# Nanobody design against immunity protein Imm1

The target is immunity protein Imm1 from Micromonosporaceae, possibly a single domain of it.

Target sequence: MTLWLCDYHGHPYALSDPEEAGRRFDEQVRAVMPHGGRGQTLTVGPAGQPVLRVDVDIDADRAAVRWLPDNSYATTPEAADTGITVYESADVGLVEIPTALVGLDTATARGLVMEYVATAQRPAGVSWIRQA

Starting nanobody (both chains are numbered sequentially): EVQLQASGGGLVQPGGSLRLSCAASGILSDFNHVSWYRQAPGKQREVVATILNDGTTLYQDSVEGRFTISRDMAKNTVYLQMNSLKPEDTAVYFCNAFREKGDRRHYWGQGTQVTVSS

A model of the two together, with the target as the first chain:
């Protein structure tokens, strides 16, 4: 099954393997959003079916990774000291991601994207929290 | 300065209950969120439960349905009610609060030991 990374416009980029996912992630997180910053939302999943949501700001070196099927968030042992503002989509615009949910650095978020592309399953190398 | 005082740990049998408390010397509404972490011997510290300033609660998969995070704003205290305890819940539990207003710092309580064994 082909997996796609979609940017804030919904523009899809086909991902043939985890290494291409990493390369595409690296290219996309450097893009400047309409608000002038680089905080942005990306999704990964089958065509038209986003599964993994990444809210990332490379300037802050912070990210939130959400597993959309159950709205769980990846966590790390370290507590984050800043939230981020991301351009979610042309329809929604700017969204603030609370500090409690943005605990990953960009390298970790990149790794979770690559693991998802490799396995098609929720990444197992981190803990997850969700609203009951 | 703000201090967090965690208490309520102890030894309990499987299936038992404990309530942990984290009392803050400051005003809870100044914090963006309060979280309970735990660390078992030889493992990394992990988030167990979080309560956001707006009252939203989030739980790790392994404790969802068994643990409840709550707060009493008048007492500036956050609680973790732990029911149906299992041996794998054995850990030192820590509270953490992030003070977004002002100094933008995390404050950590001292750990409290929870031991679940038959």

All structures are predicted, and every effect comes from comparing modelled interfaces rather than from measurement.

## 1. H33->S and T57->W

Mutating binder H33->S in CDR1 and T57->W in CDR2 gives a candidate that greatly underperforms the starting design in silico. Originally, H33 rests against the target's helical T99 and A100, while T57 only grazes target R130, Q131 and A132. The candidate cannot be placed reliably, so lost packing and added bulk are both possible causes. The starting design remains the parent sequence, the one to be mutated next.

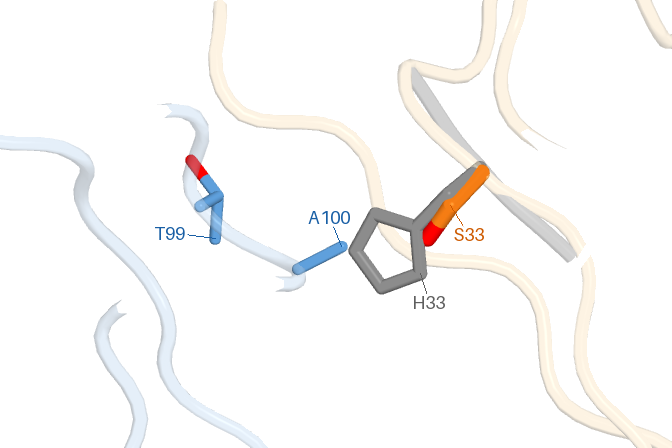
H33->S, overlaid on the parent's pose near target T99 and A100, with the old side chain gray, the new one orange and target residues blue. Here and below, any dashes link polar atoms that lie close in one sampled model; the description keeps to bonds found in a majority of the models.

## 2. F98->G

With F98->G in CDR3, the candidate performs about as well as the parent sequence. The phenyl ring lies against target D81 and T99, whereas glycine makes no lasting contact. Binder E100 gains hydrogen bonds to target T99, including its backbone, which may offset the loss. The mutation is not kept.

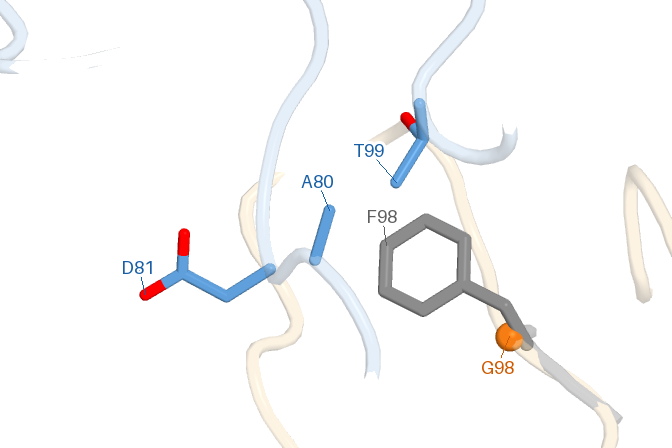
F98->G beside target A80, D81 and T99.

## 3. L58->F

The CDR2 mutation L58->F underperforms in silico and is set aside. Leucine covers target strand residues I129, R130 and Q131, and phenylalanine extends this to Y73 and L101. Binder T57 gains a backbone hydrogen bond with target A132, while binder E64 loses contact with that residue. The broader contacts do not explain the decline.

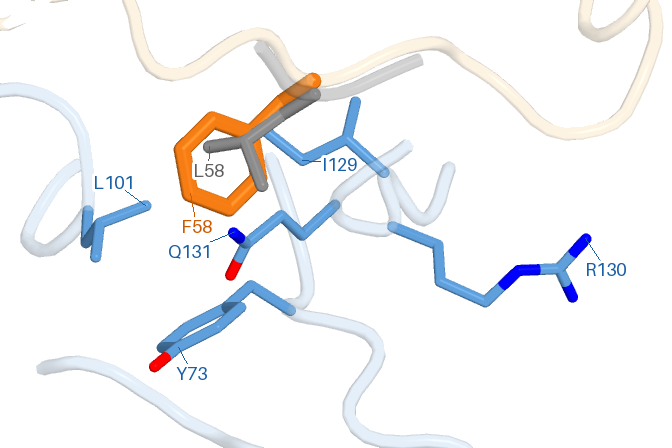
L58->F among target Y73, L101, I129, R130 and Q131.

## 4. L52->I and R104->P

Together, L52->I in CDR2 and R104->P in CDR3 underperform by a wide margin, and the parent sequence stands. Binder L52 only brushes target A100, and R104 hydrogen-bonds to target T82. No dependable pose emerges after mutation. Proline removes hydrogen-bond donors and restricts the loop, but its effect cannot be separated from that of isoleucine.

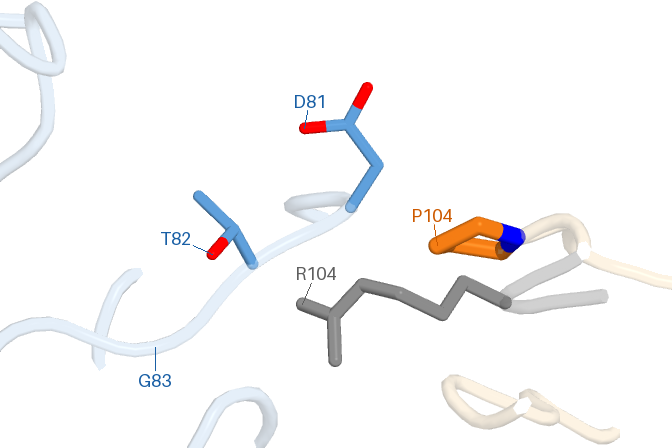
R104->P near target D81, T82 and G83.

## 5. F98->N

F98->N leaves in silico performance essentially unchanged and is not adopted. Asparagine keeps the contact with target T99 and trades the ring's packing on target D81 for a hydrogen bond to its backbone. As with glycine, the result suggests that an aromatic ring is dispensable here.

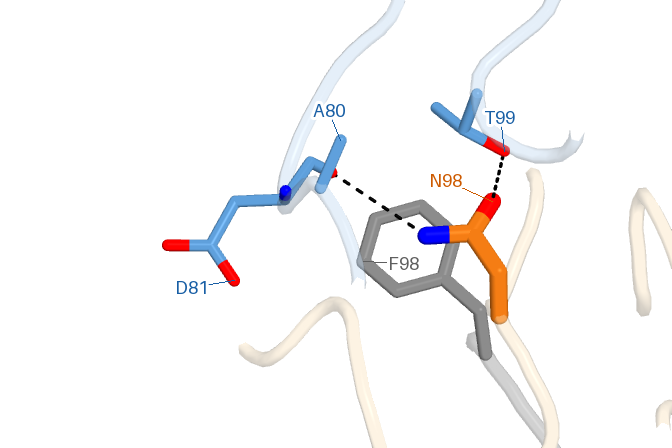
F98->N beside target A80, D81 and T99.

## 6. F98->K

A candidate carrying F98->K underperforms the parent sequence, so phenylalanine stays. Lysine lies against target D81 and T99 just as the ring does, without forming a salt bridge to the aspartate. Since glycine and asparagine are tolerated, the cost may come from placing an unpaired positive charge at the interface.

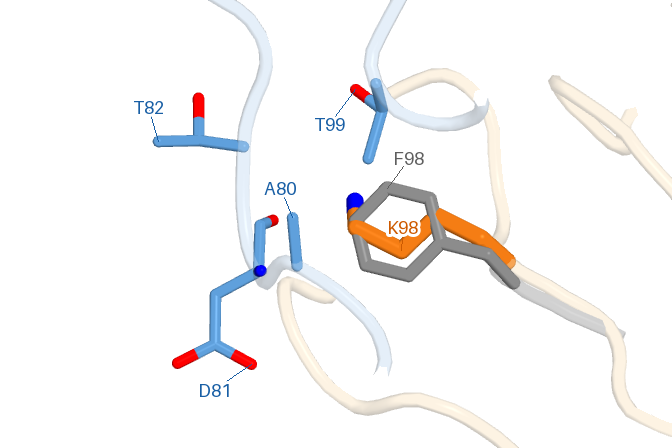
F98->K near target A80, D81, T82 and T99.

## 7. Y59->L

Y59->L, in CDR2, outperforms in silico and yields the new parent sequence. Either residue pairs its backbone with target R130 and leans on target A132, so the differences lie nearby. Binder T57 gains a backbone hydrogen bond with A132, and binder Q60 meets target S127 and I129. Meanwhile, binder D61 loses its salt bridge to R130, and binder E64 leaves A132. The smaller leucine may let CDR2 settle more comfortably along the target's terminal strand.

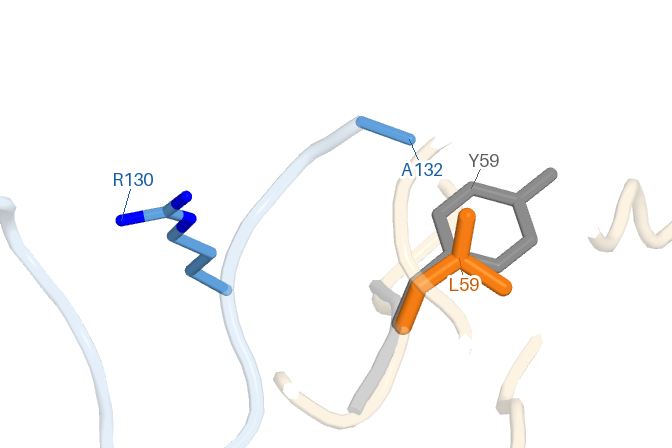
Y59->L beside target R130 and A132.

## 8. H33->Y and L58->F

Combining H33->Y with L58->F outperforms the parent sequence, and both mutations are carried forward. Tyrosine retains histidine's contacts with target T99 and A100 and also reaches target A80, packing against it and hydrogen-bonding to its backbone. Phenylalanine again adds target Y73 and L101 to leucine's contacts. Binder framework residue Y37 now meets target A79, while binder Q60 loses its packing.

Because L58->F alone underperforms in candidate 3, tyrosine is a plausible source of the gain. However, position 59 also differs between these candidates, so neither mutation can be credited individually.

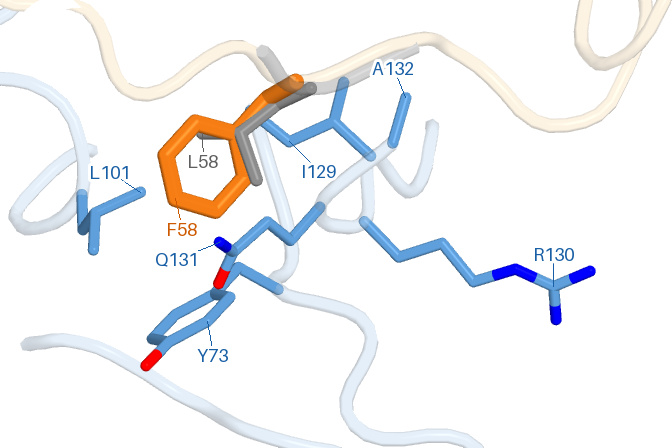
L58->F among target Y73, L101 and I129 through A132.

## 9. L59->Y and H106->N

Reverting L59->Y while introducing H106->N in CDR3 underperforms sharply, and neither is retained. Binder position 59 keeps its contacts with target R130 and A132. Asparagine preserves histidine's hydrogen bond to the target A80 backbone but not its packing on A79, and binder R104 loses its bond to the target D81 backbone. Candidate 7 makes the reversion a suspect, although this pair does not isolate it.

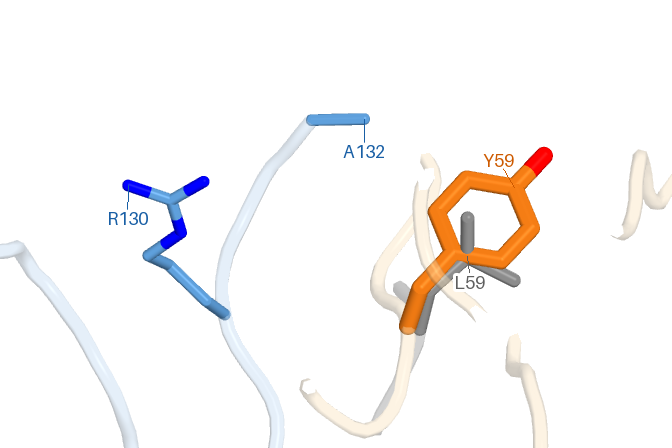
L59->Y beside target R130 and A132.

## 10. Y33->F and R104->P

The candidate with Y33->F and R104->P substantially underperforms in silico and is discarded. Phenylalanine stays on target T99 and A100 but, lacking the hydroxyl, loses both the hydrogen bond and the packing at A80. Proline gives up arginine's bond to the target D81 backbone. Binder Y37 and W108 also leave target A79, although binder D61 regains its salt bridge with target R130. Together, the mutations appear to loosen the hold on the target's A79–D81 loop.

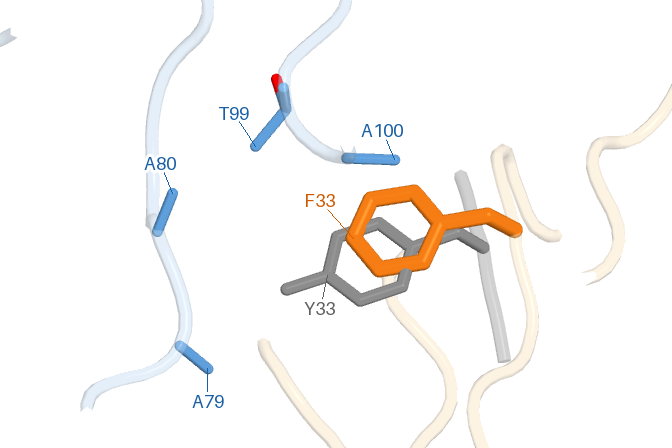
Y33->F near target A79, A80, T99 and A100.

## 11. T57->L

T57->L underperforms, leaving the parent sequence unchanged. Both residues make a backbone hydrogen bond with target A132, and leucine adds no packing, while binder Y33 no longer rests on target A80. The cause is unclear, though β-branched threonine may better support an extended backbone.

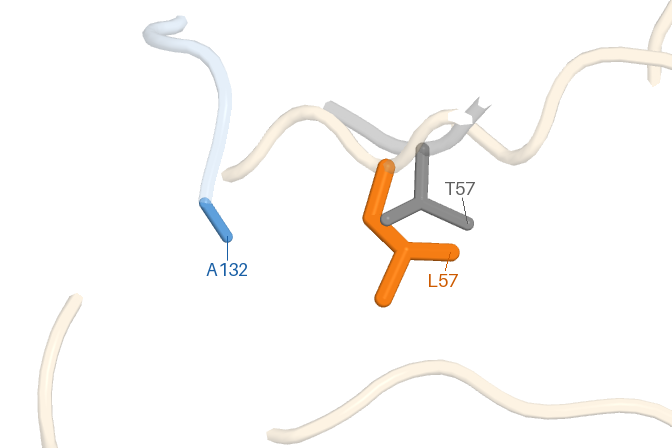
T57->L beside target A132.

## 12. Y33->W and H106->L

Pairing Y33->W with H106->L underperforms heavily, so both are dropped. In the parent sequence, binder Y33 and H106 each hydrogen-bond to the target A80 backbone, with Y33 also packing on A80, T99 and A100, and H106 on A79. The candidate's placement is too uncertain to assign contacts. Tryptophan lacks the hydroxyl and leucine has no polar side-chain group, so either could disturb this site.

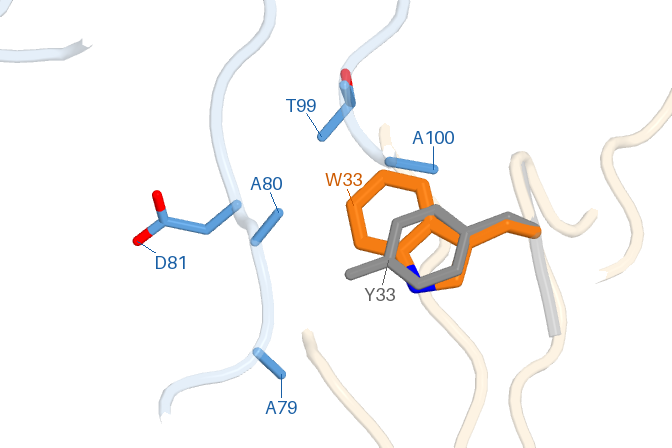
Y33->W, overlaid on the parent's pose near target A79, A80, D81, T99 and A100.

## 13. H106->N

On its own, H106->N outperforms in silico, and this candidate becomes the parent sequence. Asparagine maintains histidine's packing on target A79 and its hydrogen bond to the A80 backbone, while binder framework residue R45 gains a salt bridge with target E78. The compact amide may let the target loop fit better against the nanobody. This result also points to L59->Y as the liability in candidate 9.

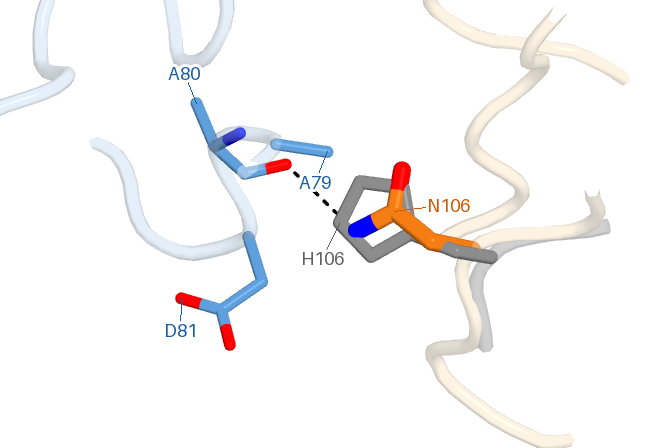
H106->N beside target A79, A80 and D81.

## 14. N106->R

With N106->R, the candidate greatly underperforms, and asparagine is retained. Arginine reproduces the contacts with target A79 and A80, but packing is lost elsewhere: binder Y33 on target A80, binder V47 on target T75, and binder W108 on target A79. The long, charged side chain may push the surrounding surfaces apart.

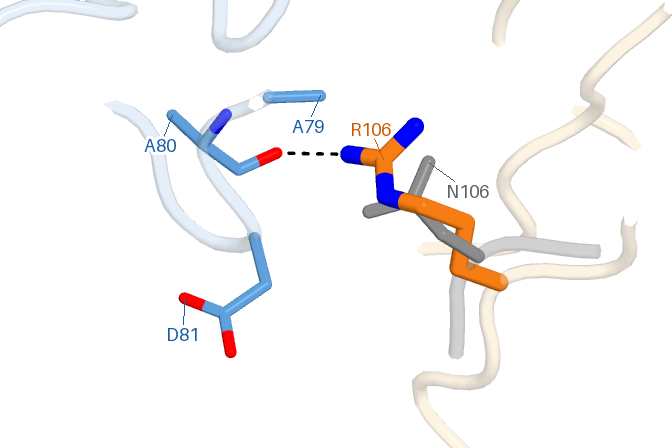
N106->R beside target A79, A80 and D81.

## 15. F58->I

F58->I underperforms severely in silico and is rejected. The binder's phenylalanine spans target Y73, L101, I129, R130 and Q131, whereas the isoleucine candidate has no trustworthy pose. Leucine is accommodated here in earlier parent sequences, so shape, perhaps isoleucine's β-branching, seems to matter as well as hydrophobicity.

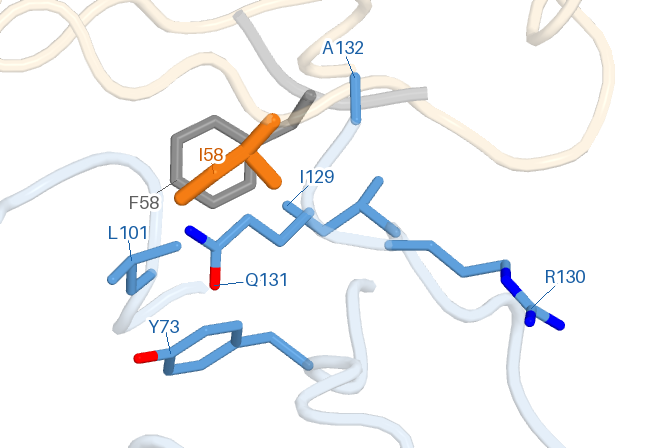
F58->I among target Y73, L101 and I129 through A132.

## 16. F58->Q and R104->I

The combination of F58->Q and R104->I falls far short of the parent sequence in silico and is not carried forward. Glutamine puts a polar amide where phenylalanine meets target Y73, L101 and I129, and isoleucine replaces the arginine that bonds to the target D81 backbone. With the binding mode unresolved, either mutation could be responsible.

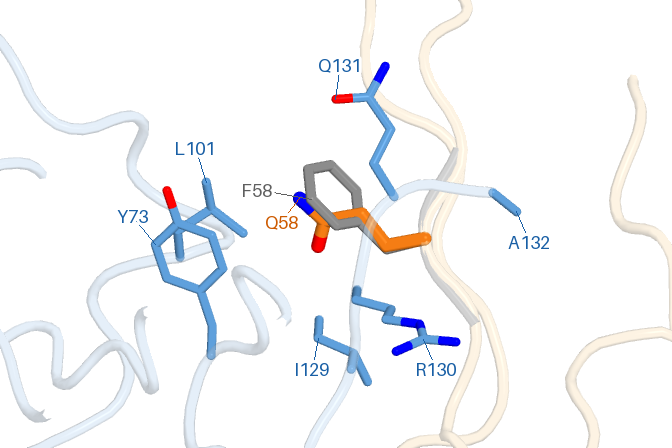
F58->Q, overlaid on the parent's pose near target Y73, L101 and I129 through A132.

## Final design and target preferences

Candidate 13 is the best overall, carrying H33->Y, L58->F, Y59->L and H106->N. It far outperforms the starting design in silico, and its interface is predicted with confidence.

Final sequence: EVQLQASGGGLVQPGGSLRLSCAASGILSDFNYVSWYRQAPGKQREVVATILNDGTTFLQDSVEGRFTISRDMAKNTVYLQMNSLKPEDTAVYFCNAFREKGDRRNYWGQGTQVTVSS

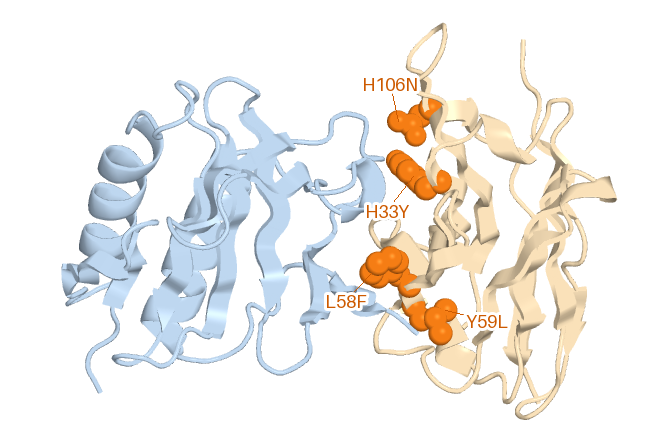
The final complex, with the target pale blue, the binder pale orange and side chains differing from the start as orange spheres.

Along the target's terminal strand, the predictions favor backbone pairing, from binder T57 to A132, L59 to R130 and D61 to W128. Threonine is preferred to leucine at binder position 57, and leucine to tyrosine at 59. Position 58 suits a hydrophobic residue without β-branching, with phenylalanine reaching target Y73 and L101, though its advantage over leucine is not established. Binder D61 and E64 supply salt bridges to target R122 and R130, respectively.

At the target's P77–D81 loop, the predictions favor side chains able to hydrogen-bond to the backbone. Binder Y33 links target A80 to the helix at T99 and A100, compact N106 also bonds to A80, and R104 bonds to D81. The framework contributes too, with binder Y37 and W108 against target A79, and R45 paired with target E78. Binder position 98 is more permissive, accepting phenylalanine, asparagine or glycine.

The predictions argue against lysine at binder position 98, isoleucine at 58 and arginine at 106. Replacing Y33 or R104 also warrants caution, although that evidence comes only from paired mutations.